Student: A loop tryptophan with acidic neighbors marks this site on the tail length tape-measure protein from Caudoviricetes.

The target sequence is: MTEYKDLKMKYTENDIKEGTKLRCTKTIPEWWQLGKVYTVSLNDGILQITDDNGDGAYTDFMLDCLNGNYTTLSFEIVEE

The starting nanobody is: QVQLQESGGGLVEAGGSLRLSCLGSGLNPKYPKMGWFRQAPGKEREFVASIMLTTGRANYADSVKGRFTISRDNAKNTVYLQMSSLKPEDTAVYYCAGPDSLANLVWGQGTQVTVSS

How do they meet?

Tutor: With each chain numbered sequentially, that tryptophan is target W31, touched by binder Y31, K33, S50 and P99. All structures here, and all verdicts on whether binding rises, falls or holds, are computed rather than measured. Each design is made from, and compared with, the best so far, the incumbent.

Student: What do G35->Y in CDR1 and R57->K in CDR2 do?

Tutor: Computed binding drops sharply, with no reliable pose. Binder G35 grazes target W31, while R57 forms a salt bridge with target D55 and hydrogen-bonds to the backbone of N53 and G54. Tyrosine may not fit, or lysine may not reproduce arginine's network.

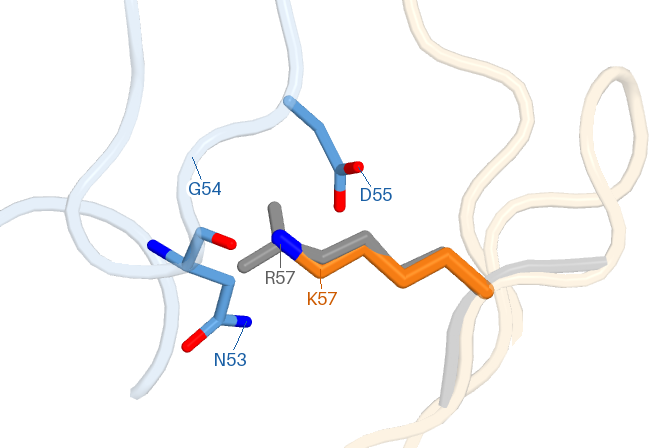
R57->K overlaid on the incumbent's pose near target N53, G54 and D55, with the old side chain gray, the new orange and target residues blue. Each close-up shows one of several predicted models, with close polar atoms joined by dashes; the discussion ignores those that don't recur across predictions.

Student: And Y31->S with K33->P, in CDR1?

Tutor: The design badly underperforms in silico and has no dependable pose. Binder Y31 nestles against target W31, W32 and F61, and K33 pairs with target D51 and D55. These replacements remove both ring and charge.

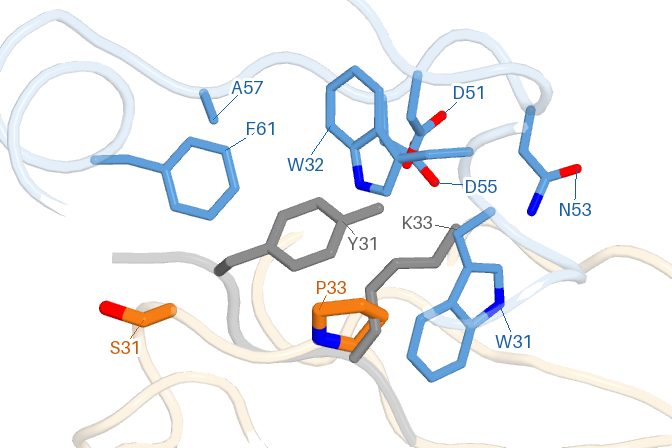
Y31->S and K33->P overlaid on the incumbent's pose near target W31, W32, D51 and D55.

Student: What about S50->I and R57->L in CDR2?

Tutor: Predicted affinity decreases greatly, and placement is uncertain. Leucine cannot keep arginine's salt bridge, and isoleucine may crowd target W31, where the small serine rests.

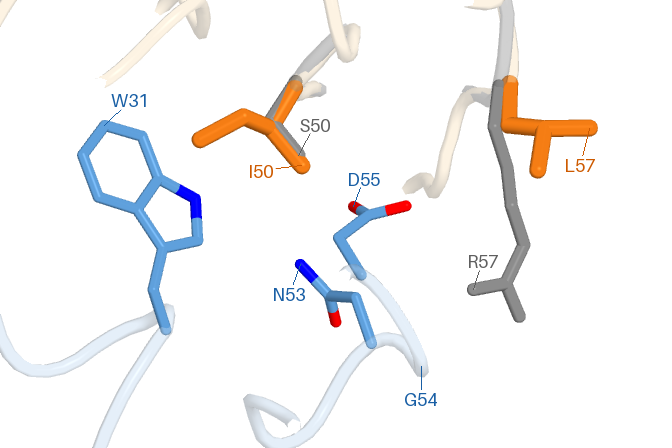
S50->I and R57->L overlaid on the incumbent's pose near target W31, N53, G54 and D55.

Student: Y31->F, with N59->S in CDR2?

Tutor: They are predicted to weaken binding severely, leaving no trustworthy pose. In the incumbent, Y31 hydrogen-bonds to target W32 and D51, and N59 touches target N53. Disturbing either could matter.

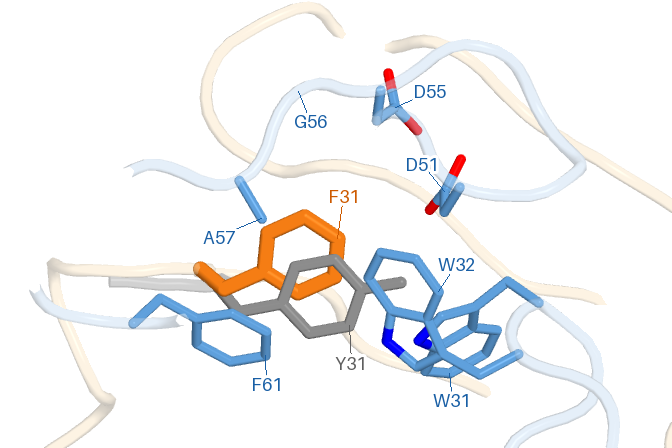
Y31->F beside target W31, W32, D51 and F61.

Student: Suppose Y31->F comes with L102->I in CDR3 instead?

Tutor: Computed binding goes down. Phenylalanine still lies against target W32 and F61 but makes neither hydrogen bond, while binder position 102 stays marginal. That suggests tyrosine's hydroxyl matters.

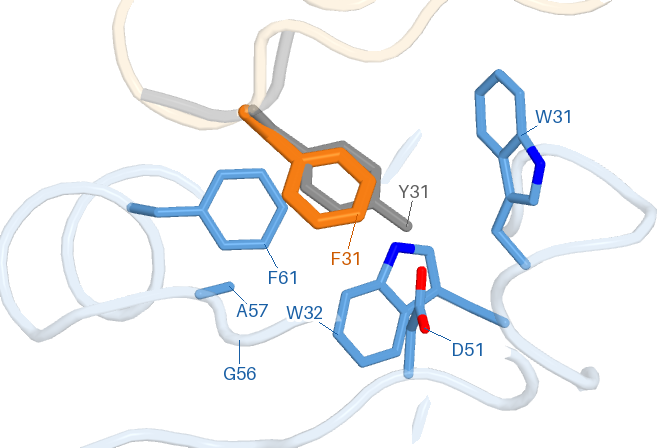
Y31->F among target W32, D51, A57 and F61.

Student: How about N59->D, plus A103->Q in CDR3?

Tutor: This design underperforms in silico. The aspartate sits near target D55, where like charges probably repel. Glutamine adds contact with target F61, but binder N28 loses its hydrogen bond to target Y70.

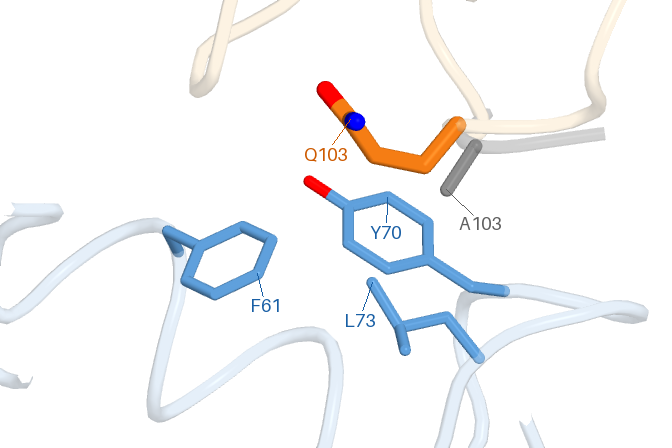
A103->Q near target F61, Y70 and L73.

Student: And P29->T in the binder's CDR1, with A103->M?

Tutor: Predicted affinity increases, and both pass into the new incumbent. Methionine keeps alanine's contact with target Y70 and backbone hydrogen bond to T72, and also reaches L73. Binder L102 gains a backbone hydrogen bond to target T71. Added hydrophobic packing is a plausible cause, though threonine, without steady contact, might help indirectly.

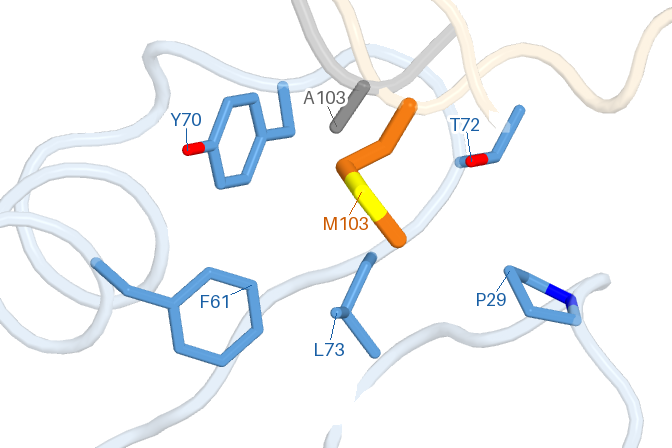
A103->M near target F61, Y70, T72 and L73.

Student: What follows from Y31->H and R57->I?

Tutor: Computed binding falls steeply, and no convincing pose emerges. Histidine may fill tyrosine's aromatic niche poorly, and isoleucine offers target D55 no charge.

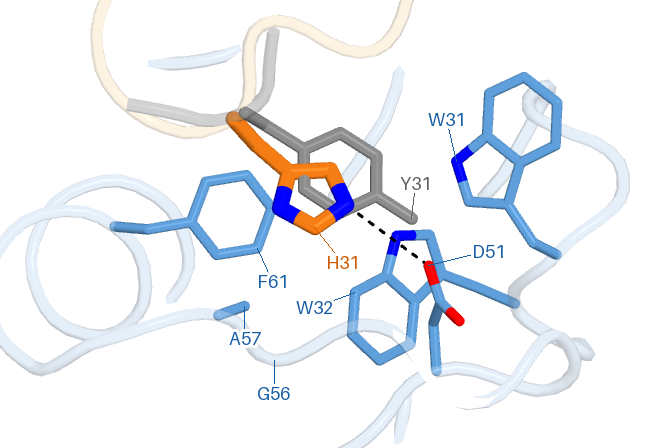
Y31->H beside target W31, W32, D51 and F61.

Student: M52->R in CDR2 and S101->F in CDR3?

Tutor: The pair underperforms heavily in silico. Arginine keeps methionine's contact with target D55 and adds a hydrogen bond to the G56 backbone, while binder position 101 still only brushes target Y70. These contacts don't explain the loss.

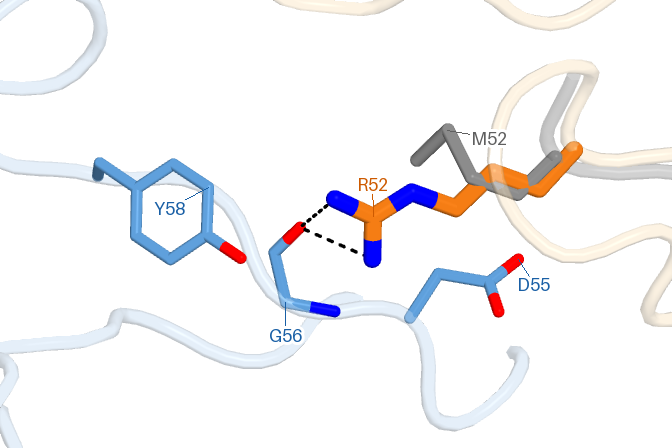
M52->R near target D55, G56 and Y58.

Student: What if S101->E accompanies M103->A?

Tutor: Predicted affinity decreases. Alanine gives up target L73, and glutamate, like serine, hardly meets target Y70. This fits a useful role for methionine without isolating it.

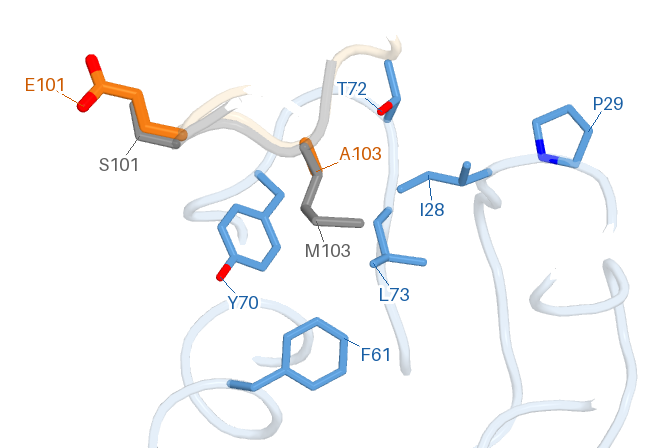
M103->A and S101->E near target Y70, T72 and L73.

Student: And K33->N with M52->Y?

Tutor: Binding is predicted to weaken greatly, with the pose unresolved. Neutral asparagine cannot replace lysine's salt bridges to target D51 and D55, and tyrosine may be too bulky beside D55.

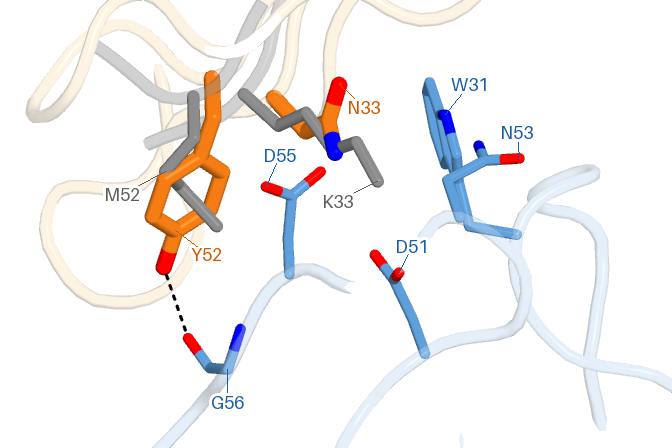
K33->N and M52->Y near target W31, D51 and D55.

Student: How do M52->K and N59->Q fare?

Tutor: Computed binding goes down. Contacts with target D55 and N53 persist, and lysine adds a hydrogen bond to the target's G56 backbone, so the cause is unclear. Still, neither design with a positive charge at binder position 52 benefits, despite the acid nearby.

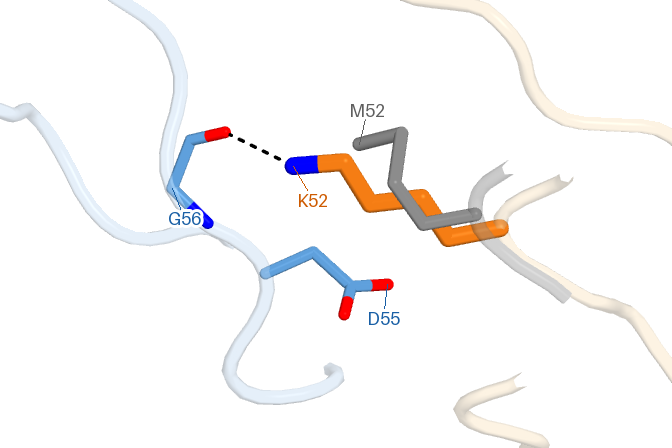
M52->K beside target D55 and G56.

Student: What about L102->Y with M103->P?

Tutor: It underperforms in silico. Tyrosine leans on target N69 and Y70, and the backbone pairing with target T71 shifts from binder position 102 to 103. Methionine's packing and its backbone bond to target T72 disappear, suggesting that CDR3 sits less favorably.

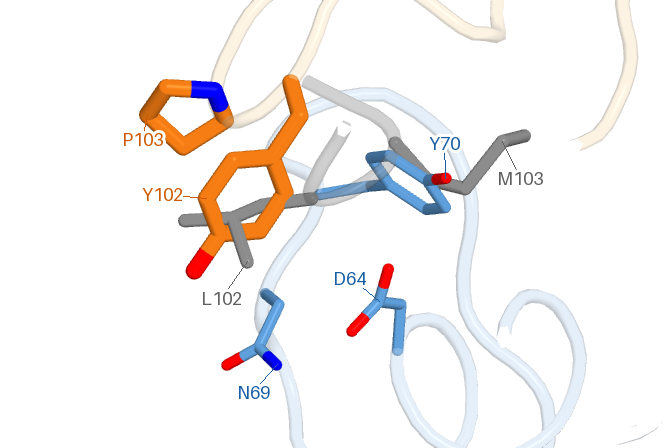
M103->P and L102->Y near target D64, N69 and Y70, with the old binder overlaid on the new pose.

Student: K30->G in CDR1, with L102->G?

Tutor: Predicted affinity decreases sharply. Binder position 30 loses its salt bridge to D64 and its packing against D60 and F61 on the target's helix. Position 102 keeps backbone pairing with target T71 but loses its packing there. Two glycines may also loosen the loops.

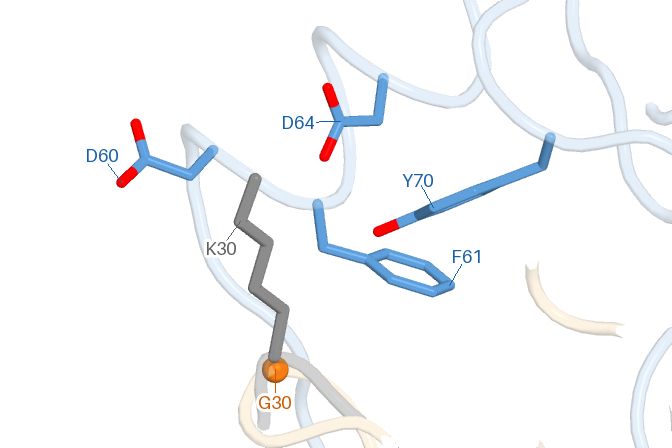
K30->G near target D60, F61 and D64.

Student: And Y31->Q with K33->R?

Tutor: Computed binding goes far down. Arginine preserves both of lysine's salt bridges, whereas glutamine retains only target F61 among tyrosine's partners. Losing the tyrosine is therefore the likelier cause.

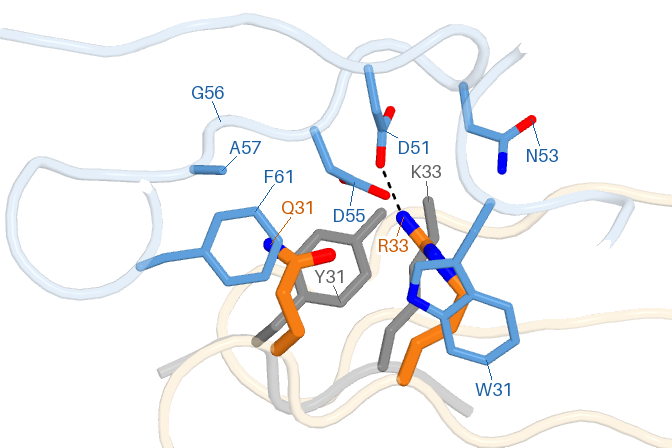
Y31->Q and K33->R near target W31, D51, D55 and F61.

Student: What does L105->Y in CDR3 do alone?

Tutor: It is predicted to strengthen binding, and this design becomes the incumbent. Leucine touches target W31, while tyrosine touches both target W31 and P29. The gain belongs to this one replacement, perhaps because a broad ring covers more of that target loop.

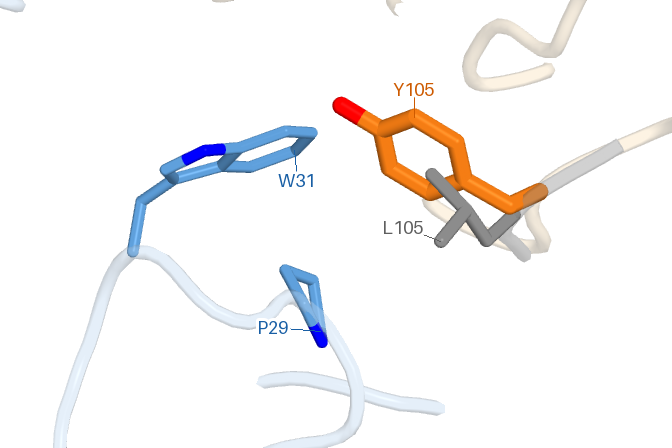
L105->Y beside target P29 and W31.

Student: A58->P in CDR2, with P99->L in CDR3?

Tutor: The design outperforms the incumbent in silico and takes its place. Leucine reaches target I28, whereas the outgoing incumbent's P99 has no lasting contact. That hydrophobic pairing may explain the gain, though binder P58, which makes no steady contact, could help by stiffening CDR2.

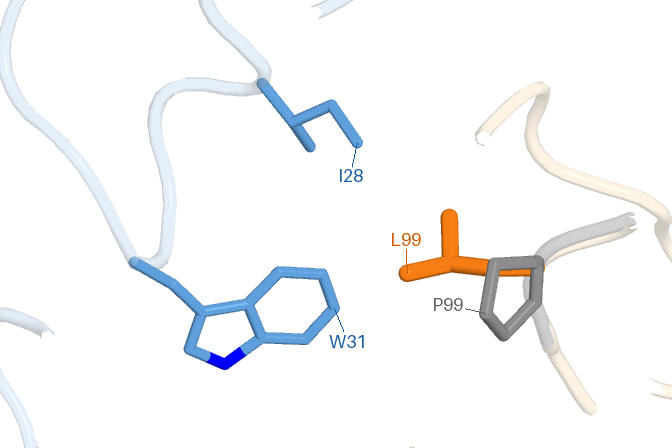
P99->L near target I28 and W31.

Student: And L99->S with N104->I, both in CDR3?

Tutor: Predicted affinity decreases a great deal. Serine loses target I28, and binder M103 loses a contact with target F61, while isoleucine touches target T71 as asparagine does. The lost packing probably matters, but either replacement could be responsible.

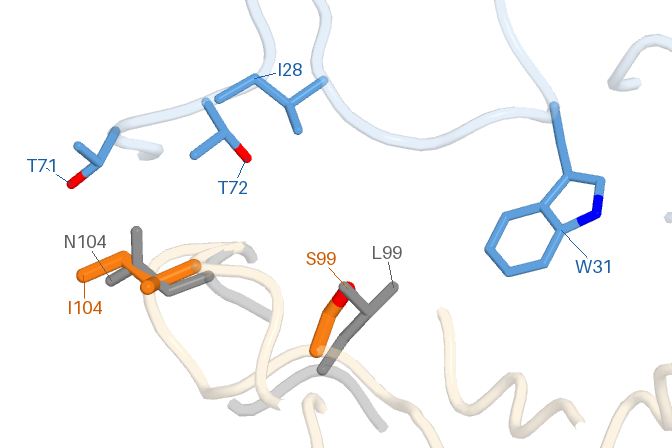
N104->I and L99->S near target I28, W31, T71 and T72.

Student: Which design is best overall?

Tutor: The one carrying P29->T, A58->P, P99->L, A103->M and L105->Y. It far outperforms the start in silico and has a confidently predicted interface.

Its sequence is: QVQLQESGGGLVEAGGSLRLSCLGSGLNTKYPKMGWFRQAPGKEREFVASIMLTTGRPNYADSVKGRFTISRDNAKNTVYLQMSSLKPEDTAVYYCAGLDSLMNYVWGQGTQVTVSS

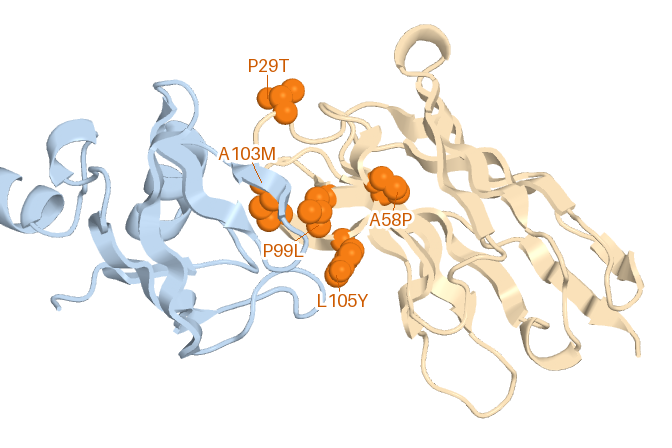
The whole final complex, with the target pale blue, the binder pale orange and side chains that differ from the start as orange spheres.

Student: So what does this target want from a binder?

Tutor: The predictions favor keeping tyrosine at binder position 31, where it combines aromatic packing with hydrogen bonds to target W32 and D51. They also favor positive side chains facing the target's acids: binder K30 for D64, K33 for D51 and D55, and R57 for D55.

In CDR3 they favor sizeable hydrophobic or aromatic side chains: L99 against target I28, M103 against target F61 and Y70, and Y105 against target I28 and W31, with a hydrogen bond to E30 in the final model. That loop also holds target T71 and T72 through its backbone.

Most replacements come in pairs, so individual blame is tentative. Even so, the predictions argue against removing those rings and charges, adding bulk at binder positions 35 or 50, or placing a positive charge at 52, an acid at 59 or proline at 103.